Shaping a nanobody against a Pseudovibrio acetyltransferase

The starting design is a nanobody modelled against a GNAT family acetyltransferase from Pseudovibrio, with all three CDR loops touching the target. Every structure and binding verdict here comes from computation, not experiment.

The target: MDIVEFAPEHMEHLLDIWLKASVQAHDFIPSSFWEGMLPAMQDTYLPAARTWVALDNGQPQGFVSLVEDNLAALFVSPDQQGKGIGRLLMSRAKAQSKRLQLTVYKENVSAYGFYLAQGFSVLNEQSDPHTGHPELLMEWVGD

The starting nanobody: DVQLQASGGGSVQAGGSLRLSCVASQNNVKLAVVGWYRQVPGSQRERVALILFFSVIYAGSVEGRFTISRDNAKNSIYLQMNNLKPEDSAVYYCRARGTESYWGQGTQVTVSS

Predicted complex (target, then binder):
Amino acid sequence: MDIVEFAPEHMEHLLDIWLKASVQAHDFIPSSFWEGMLPAMQDTYLPAARTWVALDNGQPQGFVSLVEDNLAALFVSPDQQGKGIGRLLMSRAKAQSKRLQLTVYKENVSAYGFYLAQGFSVLNEQSDPHTGHPELLMEWVGD
Amino acid sequence: DVQLQASGGGSVQAGGSLRLSCVASQNNVKLAVVGWYRQVPGSQRERVALILFFSVIYAGSVEGRFTISRDNAKNSIYLQMNNLKPEDSAVYYCRARGTESYWGQGTQVTVSS
Repeated sequence: MDIVEFAPEHMEHLLDIWLKASVQAHDFIPSSFWEGMLPAMQDTYLPAARTWVALDNGQPQGFVSLVEDNLAALFVSPDQQGKGIGRLLMSRAKAQSKRLQLTVYKENVSAYGFYLAQGFSVLNEQSDPHTGHPELLMEWVGD
Repeated sequence: DVQLQASGGGSVQAGGSLRLSCVASQNNVKLAVVGWYRQVPGSQRERVALILFFSVIYAGSVEGRFTISRDNAKNSIYLQMNNLKPEDSAVYYCRARGTESYWGQGTQVTVSS
């Protein structure tokens, strides 16, 4: 499993990972919300971030995106979850910054539990203005 | 070539409110991340509020009092500041990021006790 910088040839696979993982993790949100965001992910959000990709024999299995000290995205292909790929991607993110912040839907129990295990703590809870669902703001501080 | 024009600063007594505005000069540039920062002379700029992908993130010192928003049709970014404290006095800068990062000129906010 190699962690490499994002390159344009990865885009199609990353969008597929992002969509499938987002839909799987957010059964409280209609899948059409995530599908509607694909153009923005491709054309606007991913180009503006620093992204690293986990490759297995050249095939993307997950990715992490940072904008400054914000963990904007961390996704692993649904069929590859539970194999430590998320930890590898998080380790790369932590190497880039002394502090990371993120939001996670409170109802996404799996992701919330993962971030707690990675040393994040909850700073507050608020309602997501896009969906109305509660979110947790979480922070990790390195040494 | 994208220019950000910040406005809405001024003087207000503690407990008061101000609304900052920031207008981008080019509407054909996709801005993925927008935010407000503030700086007191002699200190580094600190992030106040950020809209990032689907997330909104606030500094702990302003959480619950400040609200960031954007209006893409007007190429505008706003910061509603309520219950202002003297510690909020600073020059406030808007920032926007697509593939490149852009900063506004800054607008002074002064909160008197």

Numbering runs sequentially along each chain, without an antibody numbering scheme. CDR1 rests on the target's helical T44 and Y45. CDR2 lays hydrophobic side chains across that helix and the strands carrying target V67 and A72. Framework R47 and CDR3's R95 form salt bridges with target D69 and E68, respectively. All replacements are in the nanobody, and each variant is built on and compared with the running best, initially this design.

Q: What happens with L to I at position 31 and A to L at position 32?

A: Predicted binding is weaker. In CDR1, L31 grazes target T44, and A32 sits against T44 and Y45. The variant has no reliable pose, so its contacts cannot explain the loss.

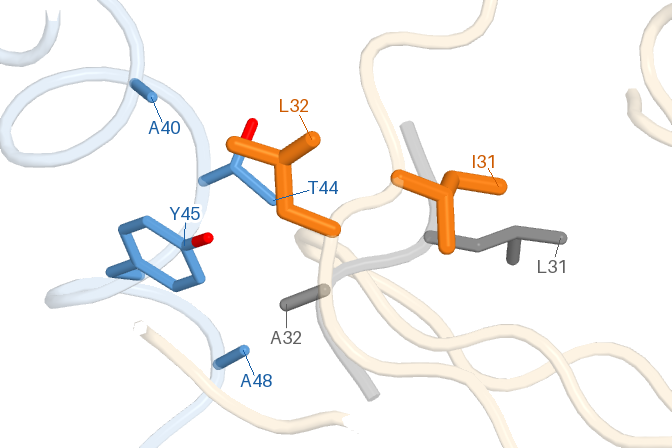
The replacements at 31 and 32 near target T44 and Y45, with old side chains gray, new ones orange and target residues blue, as in every close-up. Dashes in these pictures mark polar contacts in a single prediction; a bond that most other predictions lack is treated as absent in the text.

Q: How about K to L at position 30 with R to Y at position 97?

A: The pair is expected to reduce affinity. Position 30 loses its hold on target T44. In CDR3, Y97 hydrogen-bonds to target E68 but gives up arginine's bond to the backbone of target A48. Removing two positive charges near acidic residues may also cost something.

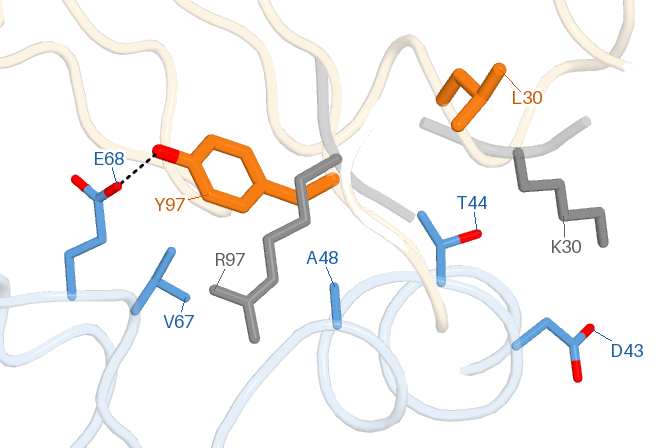
The replacements at 30 and 97 with target T44, A48 and E68.

Q: What about V to G at position 33 and L to V at position 50?

A: Predicted binding is essentially unchanged, and the starting design stays. Shortening these side chains removes V33's packing on target V67 and L50's light touch on target N70. The nanobody's K30 and A32 find new contacts, which may compensate.

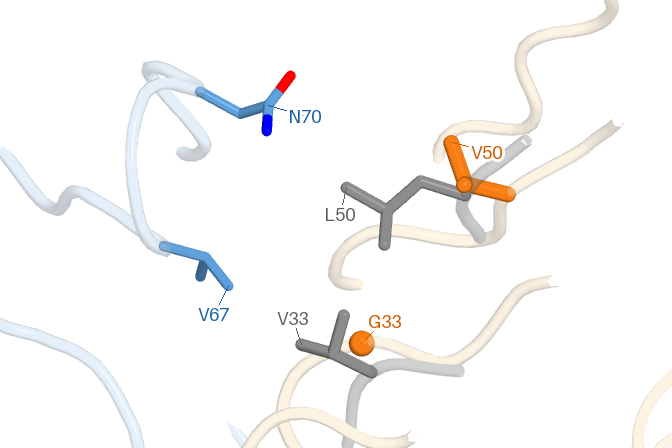
The replacements at 33 and 50 with target V67 and N70.

Q: What does A to P at position 32 do?

A: The predicted effect is strongly negative. Where alanine lies against target T44 and Y45, proline leaves no trustworthy pose. Its ring restricts the backbone and removes an amide hydrogen, which could distort CDR1.

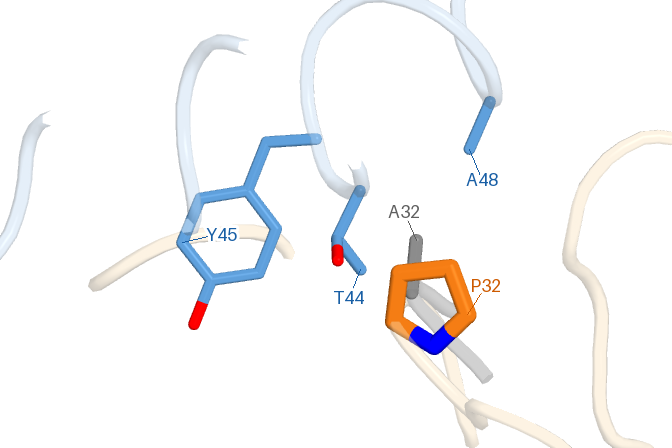
A to P at position 32 beside target T44, Y45 and A48.

Q: And F to Y at position 53 with R to E at position 95?

A: Predicted binding weakens, and the pose becomes uncertain. CDR2's F53 normally packs against target Y45, V67 and A72, while R95 pairs with target E68. A hydroxyl in a hydrophobic site and an acid facing an acid are both plausible liabilities.

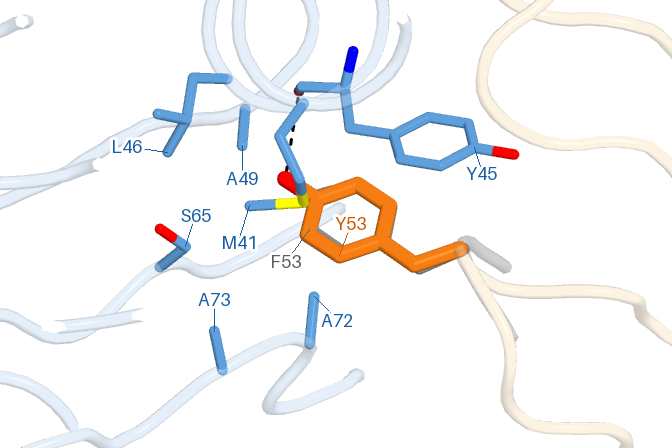
F to Y at position 53 among target M41, Y45, L46 and A72.

Q: How does A to R at position 32 fare?

A: Expected affinity stays about level, so it is not kept. Arginine retains alanine's contacts, reaches target A40 and hydrogen-bonds to target T44. Losses elsewhere, including nanobody R47's bond to target Q101, may offset this. A long side chain can apparently fit here.

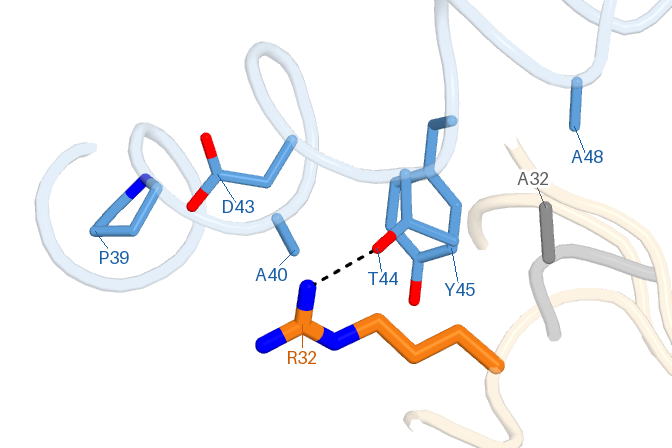
A to R at position 32 with target A40, T44 and Y45.

Q: What comes of F to I at position 54 and R to K at position 95?

A: The pair is expected to enhance affinity greatly and becomes the running best. In CDR2, F54 packs on target W18, M37, M41 and Y45. I54 instead meets target F33, M37 and H130, and its backbone hydrogen-bonds to H130. The smaller, branched side chain may let the loop settle differently. K95 keeps the salt bridge to target E68, and this variant cannot divide the credit.

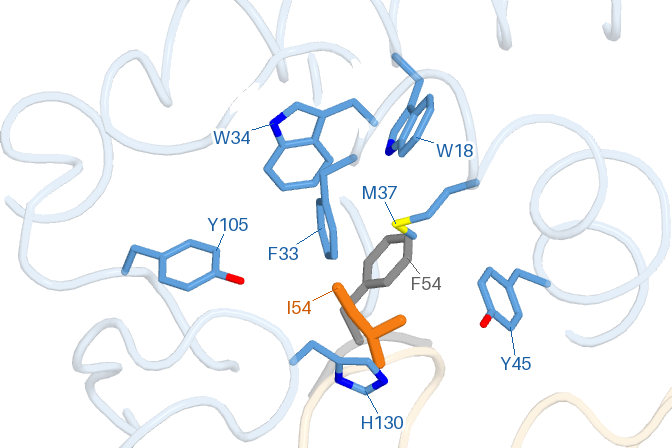
F to I at position 54 with target W18, F33, M37 and H130.

Q: What about L to F at position 52 and F to W at position 53?

A: The predicted effect is neutral, and neither is kept. CDR2's F52 holds target N70 and A72 but loses V67. W53 spreads further than phenylalanine, reaching target S65 and A73. The site seems to accommodate a larger ring without rewarding it in this pairing.

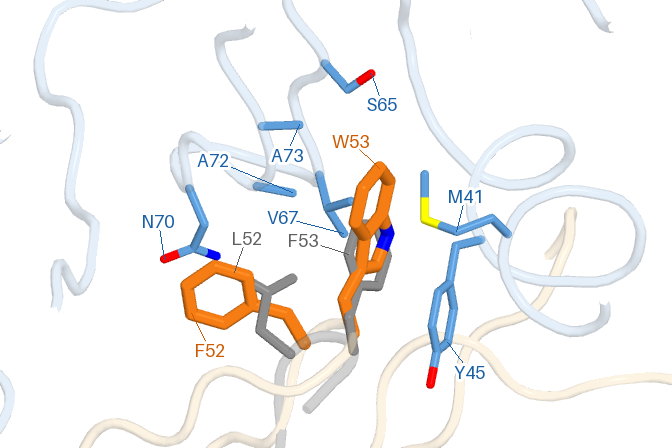
The replacements at 52 and 53 with target Y45, S65, N70 and A72.

Q: What follows from K to Y at position 30 and A to S at position 32?

A: Predicted binding is much weaker. K30 lies against target D43 and T44, whereas tyrosine only brushes T44. S32 keeps target T44 but loses Y45. A looser grip on the helix, with no positive charge beside D43, may be responsible.

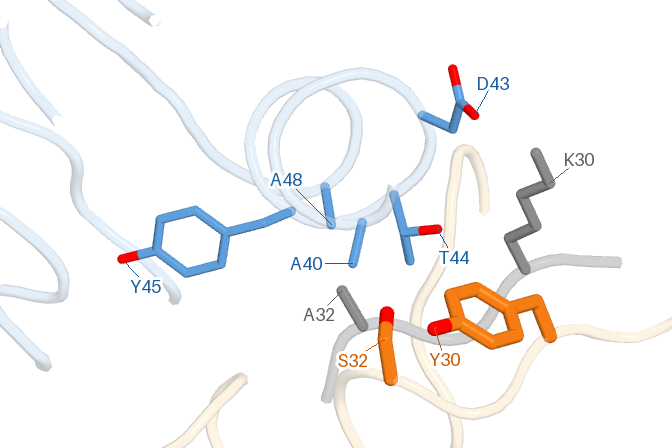
The replacements at 30 and 32 with target D43, T44 and Y45.

Q: How do A to G at position 32 and L to F at position 52 fare?

A: Predicted binding is stronger, and both join the running best. Glycine only skims the helix that alanine packs on, while F52 covers the same target V67, N70 and A72 as leucine. Framework Y37 and R47 gain bonds to target E68, though R47 loses its bonds to N70 and Q101. The previous variant gains those E68 bonds too, so they cannot be the whole explanation. Glycine's flexibility may help the larger ring settle.

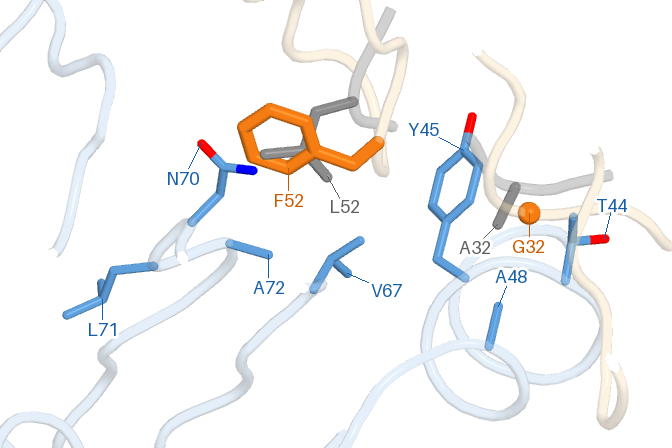
The replacements at 32 and 52 with target Y45, V67, N70 and A72.

Q: What happens with V to I at position 56 and G to N at position 98?

A: Predicted binding hardly moves, and the running best stands. CDR2's position 56 bonds to target Q126 through its backbone, which either residue can do. In CDR3, asparagine only grazes target P47 and A48, just as glycine does.

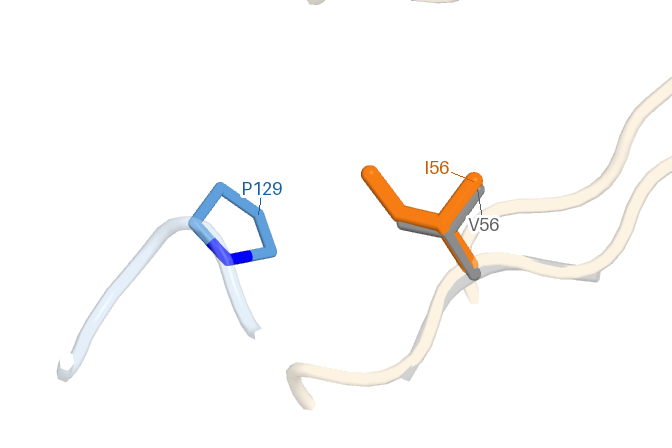
V to I at position 56 beside target P129.

Q: And F to Y at position 53 with S to R at position 55?

A: The predicted effect is negative. Y53 loses phenylalanine's contacts with target L46 and A49. R55 keeps serine's hydrogen bond to target T103, but neighboring V56 loses its bond to target Q126. Both variants containing Y53 fare worse, though neither tests it alone.

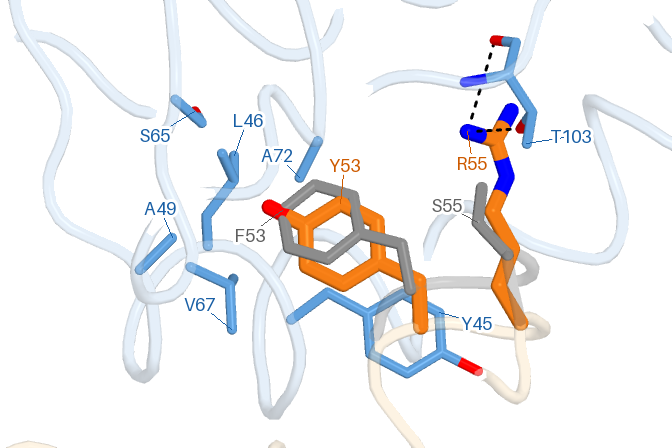
The replacements at 53 and 55 with target L46, A49 and T103.

Q: What does K to R at position 95 do?

A: This reversal is expected to reduce affinity, so lysine stays. Both residues form a salt bridge with target E68, leaving the difference unexplained by contacts. The result suggests that lysine contributes to the earlier gain alongside I54.

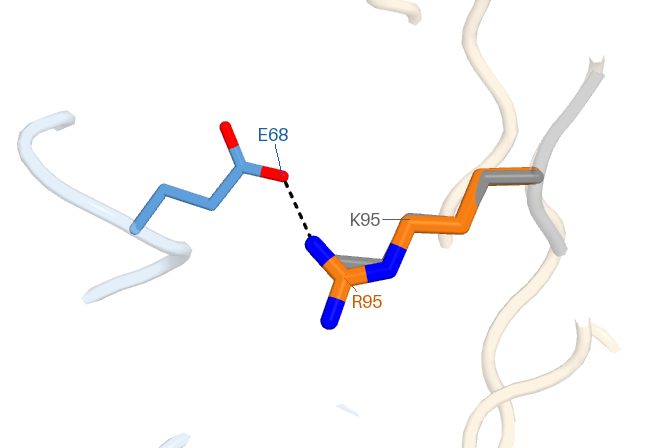
K to R at position 95 beside target E68.

Q: How about L to S at position 50?

A: Predicted binding is far weaker. Leucine only brushes target V67, E68 and N70, and serine makes no lasting contact. Nanobody R47 also loses target E68, F52 loses N70, and F53 loses L46. Position 50 may brace these neighbors in a way that small, polar serine cannot.

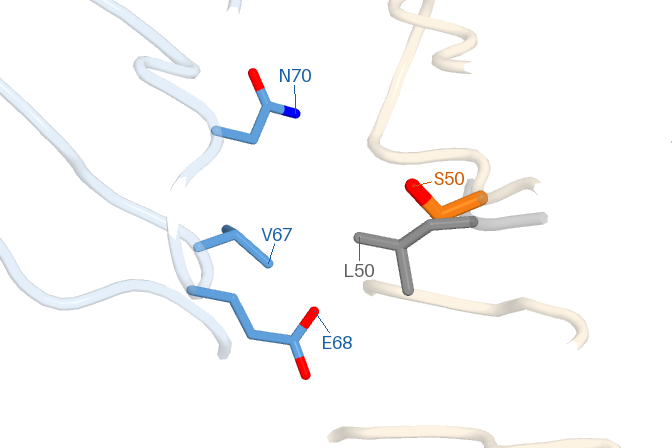
L to S at position 50 with target V67, E68 and N70.

Q: What about L to I at position 50?

A: The predicted effect is positive, giving a new running best. Isoleucine touches target V67, E68 and N70 as lightly as leucine, so contacts offer no explanation. Its branching close to the backbone may steady the base of CDR2.

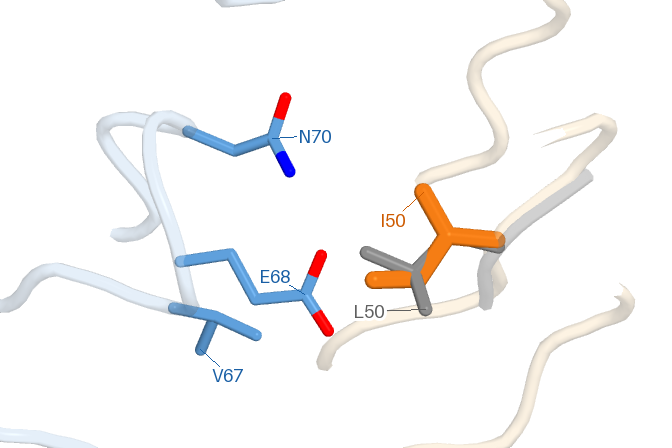
L to I at position 50 with target V67, E68 and N70.

Q: What comes of F to V at position 52 and F to S at position 53?

A: The pair is expected to reduce affinity sharply and is not kept. V52 still reaches target V67, N70 and A72. S53 retains only target Y45, abandoning M41, L46, A49 and A72. Emptying that hydrophobic site is the likelier cause, though the replacements are not separated.

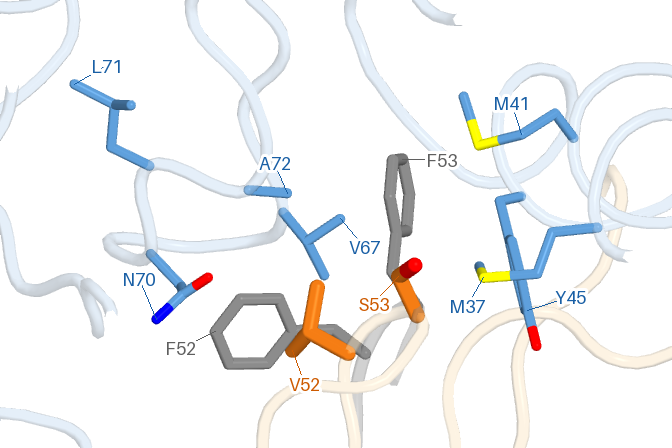
The replacements at 52 and 53 with target M41, Y45, V67 and A72.

The overall best carries G32, I50, F52, I54 and K95. Its modelled interface is confident, and its predicted binding is much stronger than the starting design's.

Its sequence: DVQLQASGGGSVQAGGSLRLSCVASQNNVKLGVVGWYRQVPGSQRERVAIIFFISVIYAGSVEGRFTISRDNAKNSIYLQMNNLKPEDSAVYYCKARGTESYWGQGTQVTVSS

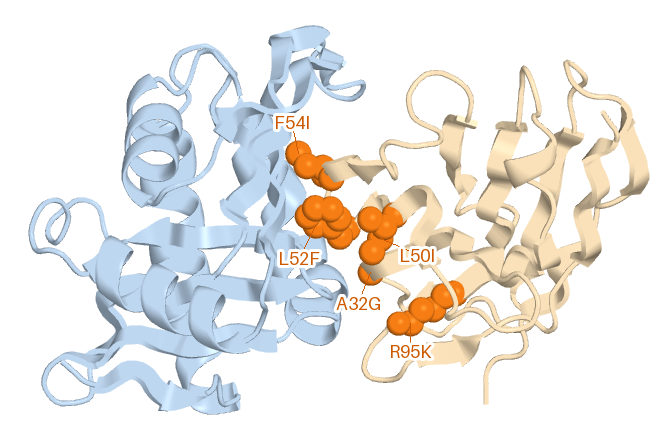
The whole final complex, with the target pale blue, the nanobody pale orange and side chains that differ from the start as orange spheres.

For this target, the predictions favor a hydrophobic CDR2 surrounded by polar anchors. Nanobody F52, accompanied by G32, covers target V67, N70 and A72. Position 53 suits a nonpolar aromatic against target M41, Y45 and L46, while I54 reaches target F33, M37 and H130. Position 50 prefers isoleucine despite little direct contact.

Around that core, the predictions favor lysine at 95 facing target E68, with R47 bridging to E68 and D69. The best design also retains K30 on target T44 and hydrogen bonds from S55 to target T103, V56's backbone to Q126, and R97 to A48's backbone.

They argue most directly against proline at 32, serine at 50 and, compared with lysine, arginine at 95. Paired replacements add caution about removing K30, putting tyrosine or serine at 53, or placing an acid at 95.